Substitutions in a minibinder against an AraC effector-binding domain

The surface this binder covers is built from helices, strands and loops, with aromatic and aliphatic side chains lying alongside charged and polar ones. It belongs to an AraC effector-binding domain-containing protein from Flavobacteriaceae. The binder has 71 residues, arranged as two helices joined by a loop. All structures and outcomes here are computed, and none is measured.

Target sequence: MVNPQIVTIPETLLVGIHTNMSLTENKTFNLFSAFMPKRKTIKNLINTDVFEICIYKDGYFKNFNPNNTFTKWATLAVKNFENIPENMESFNIESGLYAKFIYKGLPQEIGGFMGYILGTWLPNSAYILDHRPHFNVLGDSYKSNDSESEEAIFIPIKRKTS

Starting binder: MTEEEKFIARRGLKSMAISLEIMLMVIDGKLNLPEDTPKKLEEAREYLLKFKEEIEEKMKIVKELFKEKKK

Folding the sequences together gives this model.
Amino acid sequence: MVNPQIVTIPETLLVGIHTNMSLTENKTFNLFSAFMPKRKTIKNLINTDVFEICIYKDGYFKNFNPNNTFTKWATLAVKNFENIPENMESFNIESGLYAKFIYKGLPQEIGGFMGYILGTWLPNSAYILDHRPHFNVLGDSYKSNDSESEEAIFIPIKRKTS
Amino acid sequence: MTEEEKFIARRGLKSMAISLEIMLMVIDGKLNLPEDTPKKLEEAREYLLKFKEEIEEKMKIVKELFKEKKK
């Protein structure tokens, strides 16, 4: 059982590509296949961490259907938008409150960790989801060496109304 | 496989594992969603169980491809 760090994440400027997908038609492999070779074209980097971002339409979680589409981005954080590559776009994550979880483990076990976050931690917390992007931060290639890789999971939250 | 290709394969595998878990939690009623629609959930259960088998098969294939490309 893991408790998150409750943090305010400052405004973050990002450059990358995106695609629409669903839980039943997952295009994550295609997205990262297109993005990863082009990372070197992005200038003005803050660091080389990869941000995987999910954007849900209002009401996505209220009327859940696994075929409902959401937008996923693959991006790097940048200092400014001065040299956006031709086939890429900018994205801005506004400042806000997040529950930050660190996942370390086997790829197939991350589902159980997400199940814990959504099914156990969140319902028993003082928080509910906020209507802002969900994102993960993936360390640089130094940790691409498998099972010791760590990934930060950021869940947008707000306090439950009293 | 290059480190880049390994990264890509791992993101795909993790993403499918997350999708499967979330769908199974909805089927099992373990997600505490505010708007319950029991009829919609029942219809989705049959679809999601069928899709679970497809996801599991795809994950097996990806794991085998990743294993073959390590050379």
């Amino acid at each position: 059982m893991v408790n998150p760090q409750i943090v305010t994440i400052p405004e973050t400027l990002l450059v990358g590509i995106h695609t629409n997908m669903s839980l039943t038609e997952n295009k994550t492999f295609n997205l990262f296949s297109a993005f990863m070779p082009k990372r070197k074209t992005i200038k003005n980097l803050i660091n080389t961490d990869v941000f995987e971002i999910c954007i849900y339409k209002d009401g996505y979680f209220k009327n859940f259907n696994p075929n409902n589409t959401f937008t996923k981005w693959a991006t790097l954080a940048v200092k400014n938008f001065e040299n956006i590559p031709e086939n890429m776009e900018s994205f801005n994550i506004e400042s806000g409150l997040y529950a930050k979880f660190i996942y370390k483990g086997l790829p197939q076990e991350i589902g159980g960790f997400m199940g814990y976050i959504l099914g156990t931690w969140l319902p028993n917390s003082a928080y509910i989801l906020d209507h802002r992007p969900h994102f993960n931060v993936l360390g640089d290639s130094y940790k691409s060496n498998d099972s010791e890789s760590e990934e930060a999971i950021f869940i947008p939250i707000k306090r439950k109304t009293s | 496989m290059t480190e880049e290709e390994k990264f890509i394969a791992r993101r795909g595998l993790k993403s499918m594992a997350i999708s499967l878990e979330i769908m199974l939690m909805v089927i099992d009623g373990k997600l505490n969603l505010p708007e319950d629609t029991p009829k919609k959930l029942e219809e989705a259960r049959e679809y999601l169980l069928k899709f679970k088998e497809e996801i599991e098969e795809k994950m097996k294939i990806v794991k085998e491809l990743f294993k073959e490309k390590k050379k």

Each trial makes one or two substitutions in the template, the best design so far, and is compared with it. Substitutions carry forward only when the variant becomes the new template.

Problem. What does I18V do in the binder's first helix?

Solution. It scores level with the template. Valine is one carbon smaller than isoleucine, yet still rests against target I110 and M114, so that carbon appears dispensable.

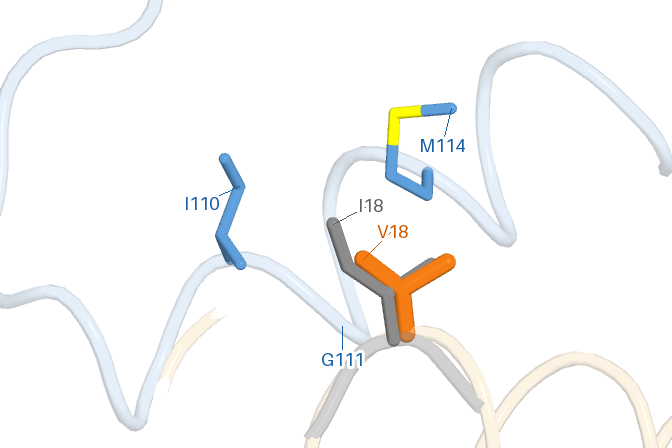
Binder I18V beside target I110, G111 and M114, with the old side chain gray, the new one orange and target residues blue. These views use one predicted model apiece and draw its polar contacts as dashes; the description keeps to bonds found in a majority of the models.

Problem. How does D36F+F66L fare, with one substitution in the loop and one in the second helix?

Solution. It ranks far higher and becomes the template. Binder D36 has no lasting partner, whereas F36 lies against target F64. At binder position 66, phenylalanine makes no stable contact and leucine only grazes target N145. Binder L13 and K63 also pick up target Q108. Burying two aromatic rings against each other is a plausible source of the gain, but this trial cannot divide the credit.

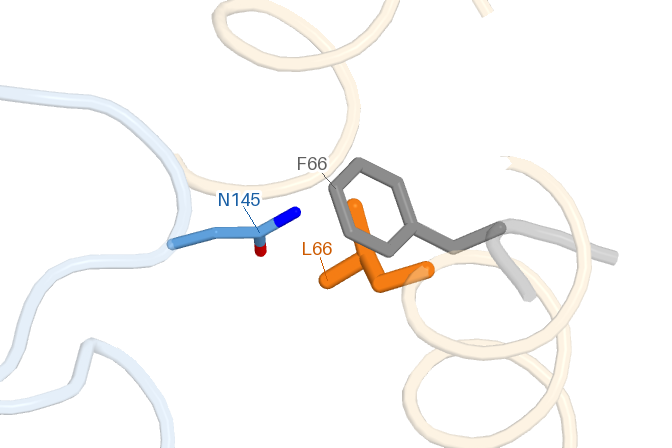
Binder F66L with target N145.

Problem. What follows from E3N+F36L, in the first helix and the loop?

Solution. The pair is predicted to be very damaging. Binder residue 3 skims target S144 as either glutamate or asparagine. Binder L36, however, loses the contact that F36 makes with target F64. Elsewhere, binder R10 leaves target S144 and binder K63 leaves target Q108, though binder S19 gains a hydrogen bond to target N26. Together with the previous trial, this suggests that position 36 needs the reach or flat face of a ring, beyond simple hydrophobicity.

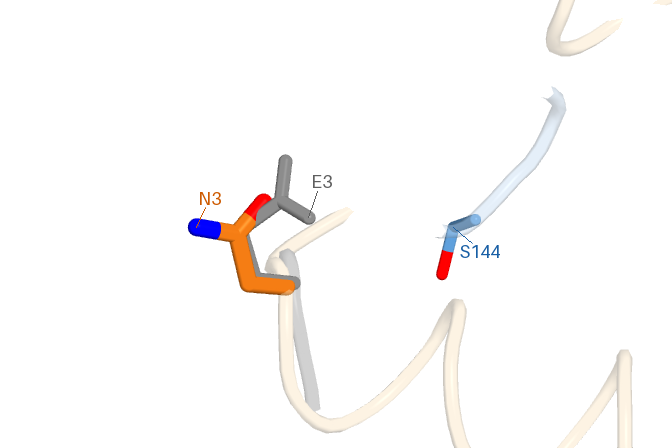
Binder E3N with target S144.

Problem. Suppose the first helix takes two tyrosines, F7Y+V26Y. What happens?

Solution. The variant scores far below the template. Binder Y7 keeps the neighbors of F7, target F32, M36, V50, L138 and Y142. Binder Y26 retains target F64 and adds P66, while binder L48 loses that proline and binder K63 loses target Q108. A hydroxyl may be costly to bury in the greasy pocket around position 7, or the bulk at 26 may displace the second helix. The two effects cannot be separated here.

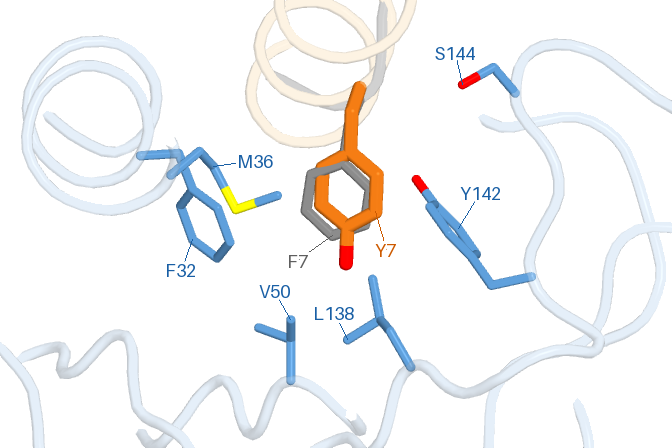
Binder F7Y among target F32, M36, V50, L138 and Y142.

Problem. Where does G12A+F51Y rank, with a substitution in each helix?

Solution. It ranks alongside the template, which stays. Binder G12 hardly reaches target T28 and F29, while the methyl of alanine settles on F29. Binder F51 touches target L23 and T24, and tyrosine keeps only T24. These small changes may each be neutral, or they may cancel.

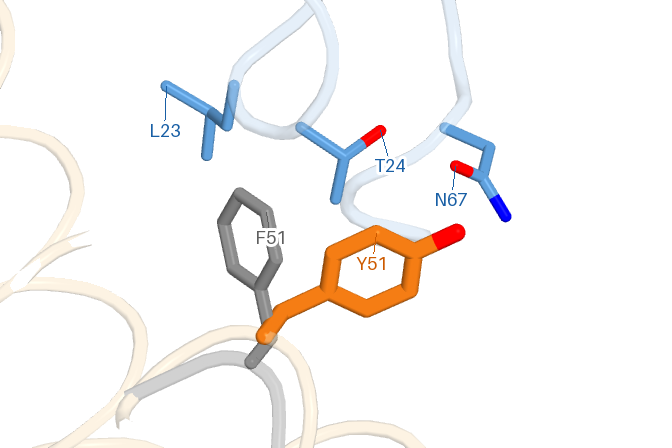
Binder F51Y near target L23, T24 and N67.

Problem. What is the effect of K70D, a charge reversal late in the second helix?

Solution. It is predicted to be tolerated, with no gain. The lysine only brushes target N145 and the aspartate has no regular partner, so little seems to be at stake.

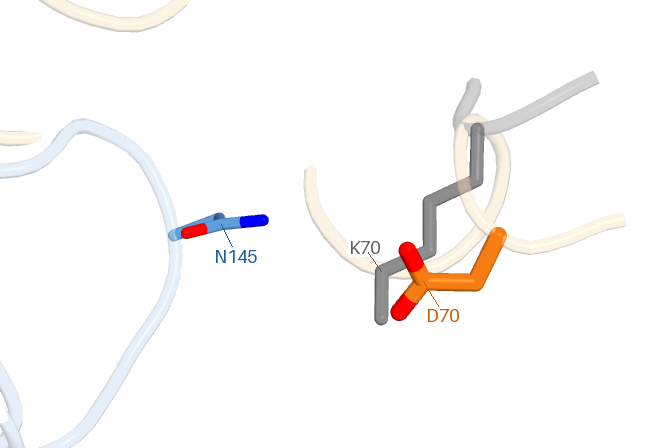
Binder K70D with target N145.

Problem. How does I18V behave now that the template carries D36F+F66L?

Solution. Again it scores about the same. This time valine keeps target M114 but gives up I110, which suggests some slack in the packing at this position.

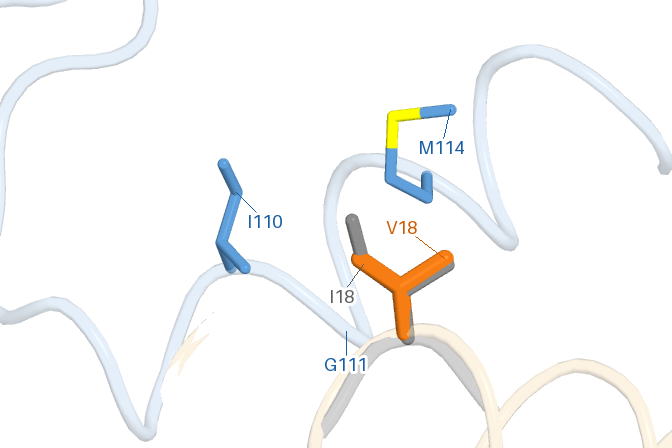
Binder I18V with target I110, G111 and M114.

Problem. What if K14Y+E35Q removes a charge from both the first helix and the loop?

Solution. The pair is expected neither to help nor to hurt. Binder K14 forms a salt bridge with target E52 and lies along target P107 and I110. Tyrosine keeps that packing and exchanges the bridge for hydrogen bonds to target N136 and E151. Binder residue 35 moves from target K62 to N63 and bonds to the backbone of target F64, while binder L48 loses target P66. The new interactions may roughly repay those lost.

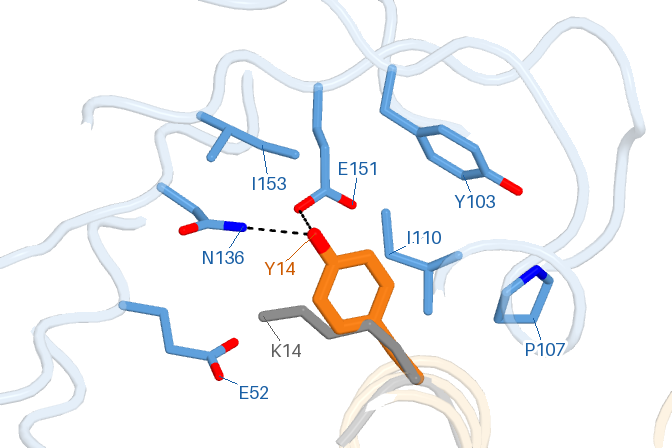
Binder K14Y among target E52, P107, I110, N136 and E151.

Problem. What comes of M16H+L31F, which puts rings in the first helix and the loop?

Solution. This variant ranks much lower. Binder M16 leans on target F29, whereas the more polar histidine meets target N26. Binder L31 sits against target L118, which phenylalanine scarcely reaches despite its size. The polar contacts also rearrange: new hydrogen bonds form, but binder R11 loses its bond to target Y142 and binder K14 its bridge to target E52. Poorer hydrophobic fit at either site could be responsible.

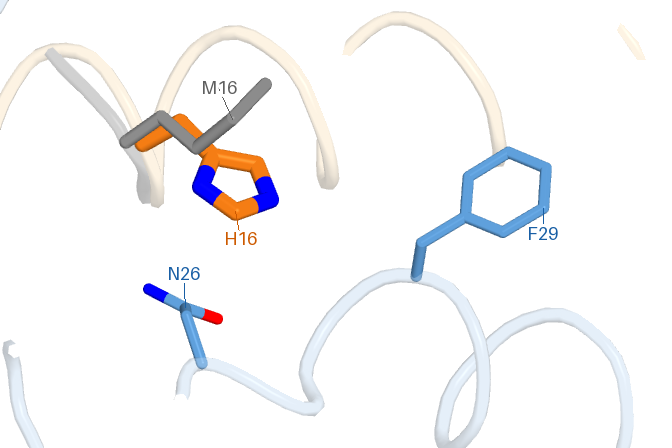
Binder M16H near target N26 and F29.

Problem. How does F51L, alone in the second helix, compare?

Solution. It is expected to hurt greatly. Binder F51 rests on target L23 and T24, but the leucine variant cannot be placed reliably on the target, so there are no new contacts to read. Since the earlier variant with tyrosine holds its rank, an aromatic ring may be what matters here.

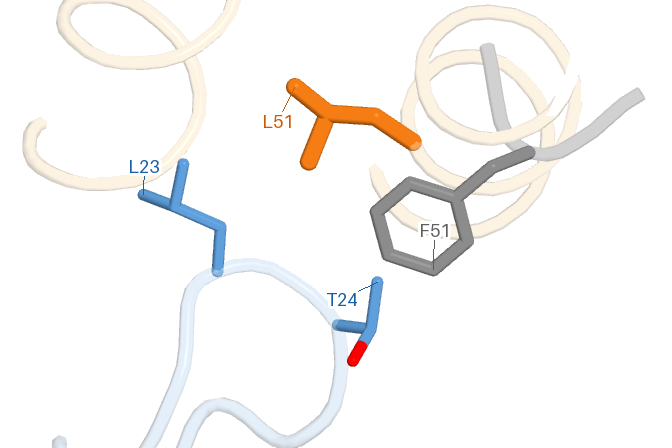
Binder F51L, with the variant laid onto the earlier design's pose, near target L23 and T24.

Problem. What does T37D do in the loop?

Solution. It scores far above the template and replaces it. Threonine has no consistent partner, while aspartate lies against target K62. A negative side chain plausibly suits the neighborhood of a lysine, although no salt bridge is modelled. Binder S15 and S19 gain hydrogen bonds to target N26, and binder L33 meets target L122. Binder F7 and R11 let go of target Y142, and binder R10 of target S144, so the benefit may involve a wider resettling of the interface.

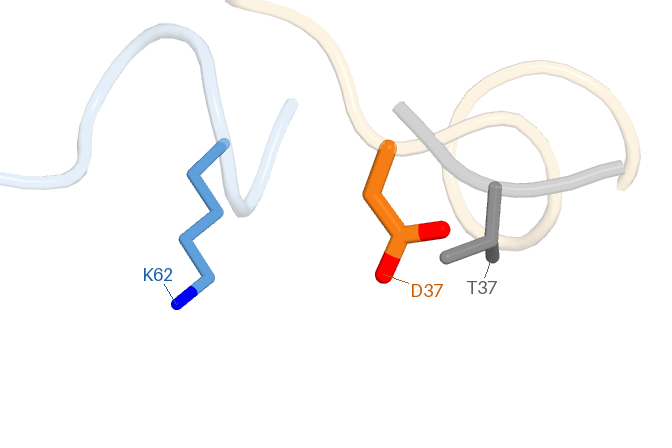
Binder T37D beside target K62, with the old binder laid onto the new pose.

Problem. What happens when K71E reverses the charge of the binder's last side chain?

Solution. The rank hardly moves, and the template stays. Lysine has no settled contact and glutamate only skims target N145, as one might expect of an exposed tail. Binder F7 regains target Y142 without evident benefit.

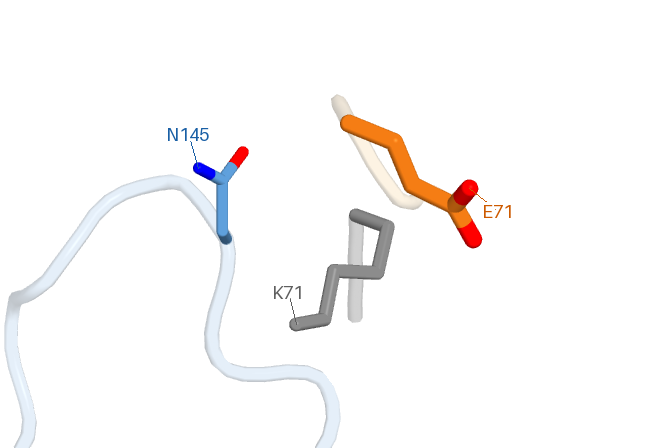
Binder K71E with target N145.

Problem. F7T+G12F removes one ring from the first helix and adds another. What is the result?

Solution. The exchange is predicted to be highly damaging. Binder F7 nestles among target F32, M36, L138 and S141, of which threonine keeps only M36. Binder F12 presses on target N26 and F29, where glycine makes little contact. The hydrogen bonds to target N26 from binder S19 and the backbone of binder S15 disappear. An emptied pocket and a crowded polar site are both reasonable explanations.

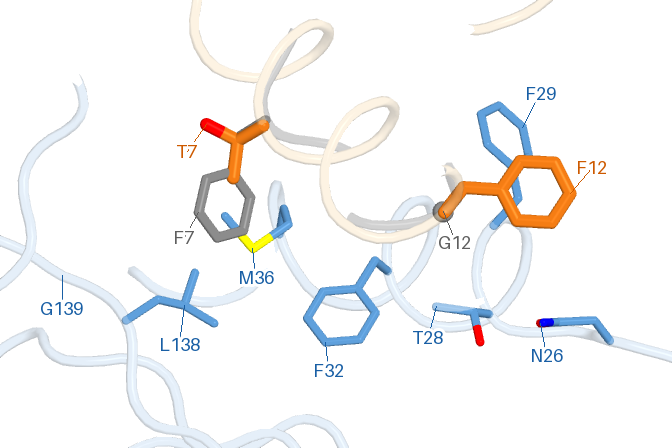
Binder F7T+G12F with target N26, F29, F32, M36 and L138.

Problem. How does M25T fare, toward the end of the first helix?

Solution. It ranks far lower. Methionine stretches to target G115 and L118, while the short, polar threonine holds neither. The binder shifts, and its I22, V26 and L33 lose target L118, F64 and L122 respectively. A long nonpolar side chain here seems to seat this whole end of the binder.

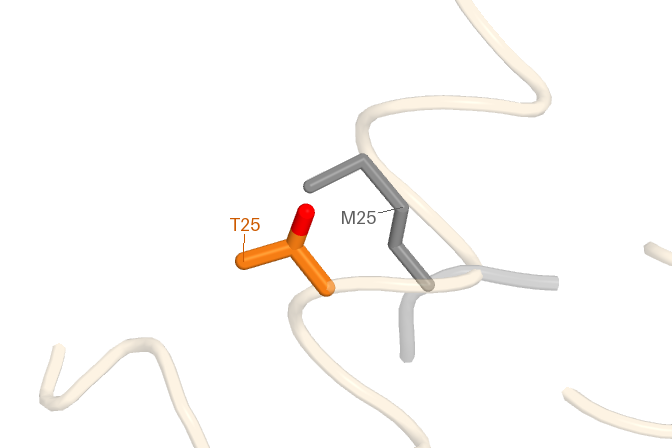
Binder M25T, with the old binder laid onto the new pose and no target residue close enough to draw.

Problem. What about a lysine in each helix, E21K+F51K?

Solution. The pair scores far below the template. Binder E21 covers target G111 and G112, and lysine keeps only G111. Binder F51 has no persistent target contact in this template, whereas K51 touches target T24 and forms a salt bridge with target E25. Yet the pose moves, and binder I22 and M25 both lose target L118. A new salt bridge is thus no guarantee of improvement. The ring at 51 may support the binder's own fold, though the charge reversal at 21 could also be to blame.

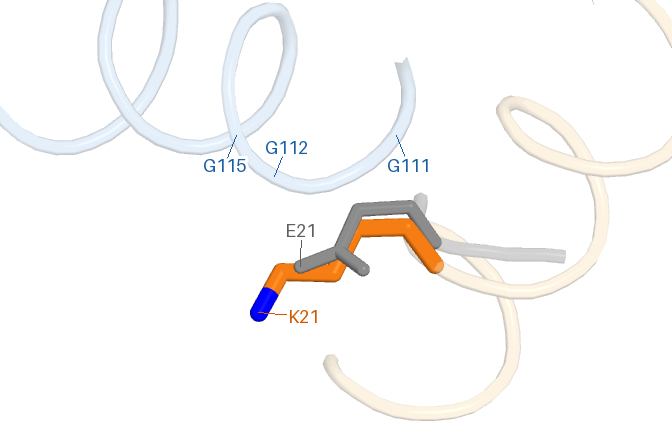
Binder E21K over target G111, G112 and G115.

Problem. Where does I22V+K71L land, changing the first helix and the tail?

Solution. It is predicted to be tolerated, ranking level with the template. Binder I22 fits against target L23 and L118, and valine only just reaches them. Binder residue 71 stays free of the target in either form. As at position 18, removing one carbon appears to cost little.

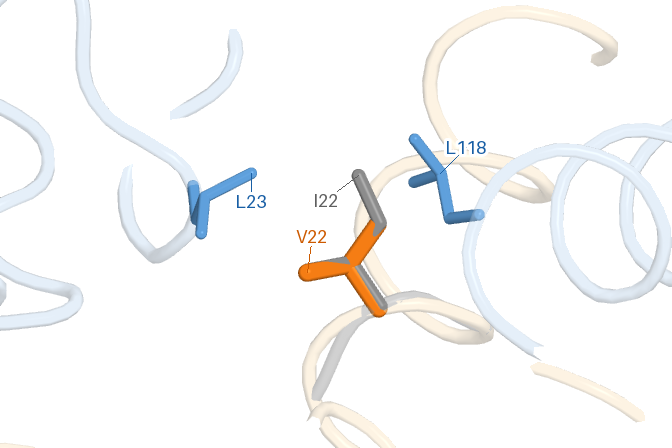
Binder I22V with target L23 and L118.

Problem. What does L33Y do in the loop?

Solution. It is expected to hurt a great deal. Leucine lies on target L122 and P123, while tyrosine goes to target F61 instead. Binder I22 loses target L118, and binder S15 and S19 each lose a hydrogen bond to target N26. The larger ring probably cannot occupy the leucine's place, and the adjustment seems to spread along the first helix.

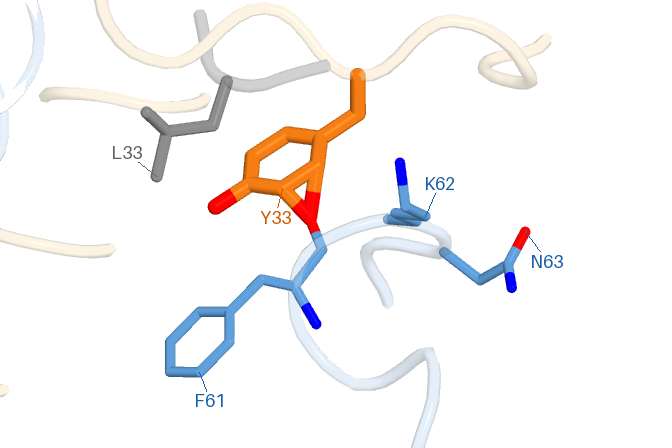
Binder L33Y near target F61, K62 and N63, with the old binder laid onto the new pose.

Problem. How does S15Q+K40D compare, with one substitution in each helix?

Solution. It ranks much lower. Binder S15 forms hydrogen bonds with target N26, T28 and K72. Glutamine still touches the first two but bonds only to K72. Binder K40 rests on target N63, whereas aspartate merely grazes that loop. Binder S19, I22 and M25 lose contacts too. Glutamine may be too long for a polar site that serine fits, although the substitution at 40 may share the cost.

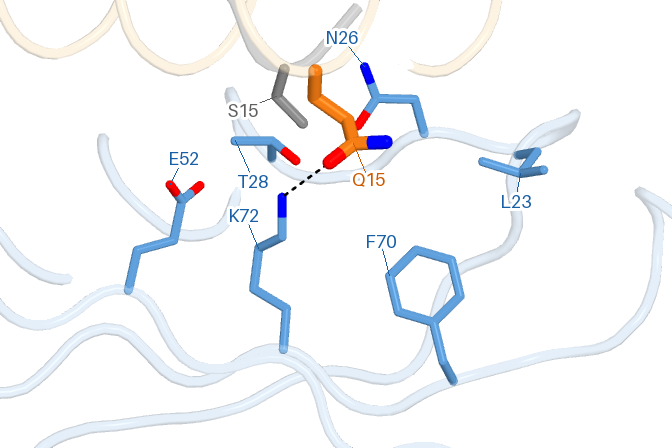
Binder S15Q among target L23, N26, T28 and K72.

The best design overall carries D36F+T37D+F66L. It ranks far higher than the start, and its interface is predicted with confidence.

Final binder: MTEEEKFIARRGLKSMAISLEIMLMVIDGKLNLPEFDPKKLEEAREYLLKFKEEIEEKMKIVKELLKEKKK

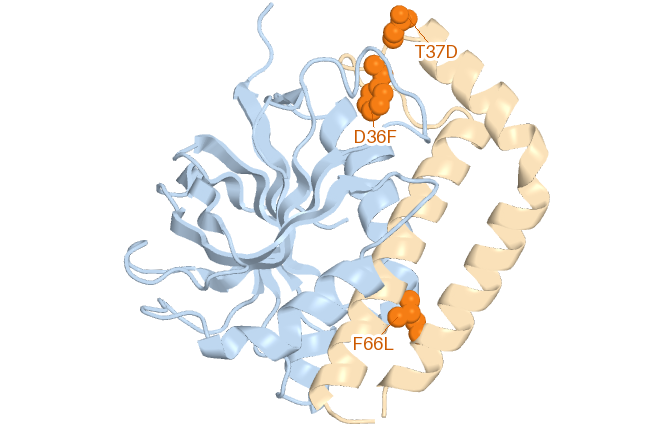
The whole final complex, with the target pale blue, the binder pale orange and the side chains that differ from the start as orange spheres.

What, then, does this target want? The predictions favor a first helix with hydrophobic anchors toward both ends: phenylalanine at 7 against target F32, M36 and L138, and methionine at 25 against target G115 and L118. Between them, small serines at binder positions 15 and 19 bond to the polar site around target N26, and binder R11 pairs with target E52 and E151, though that arginine is never varied. Binder positions 18 and 22 accept isoleucine or valine, and 14 accepts lysine or tyrosine.

In the binder's loop, the predictions favor leucine at 33 against target L122 and P123, phenylalanine at 36 against target F61 and F64, and aspartate at 37 beside target K62. In the second helix they favor an aromatic ring at 51, and the best design places its L66 against target P107 and Q108. Charge at the binder's last two positions seems to matter little. The predictions argue against shortening 25, enlarging 33 or removing the ring at 51. With less certainty, because the evidence comes from paired substitutions, they also disfavor smaller side chains at 7 and 36, a hydroxyl at 7, and much added bulk at 12, 15 or 26.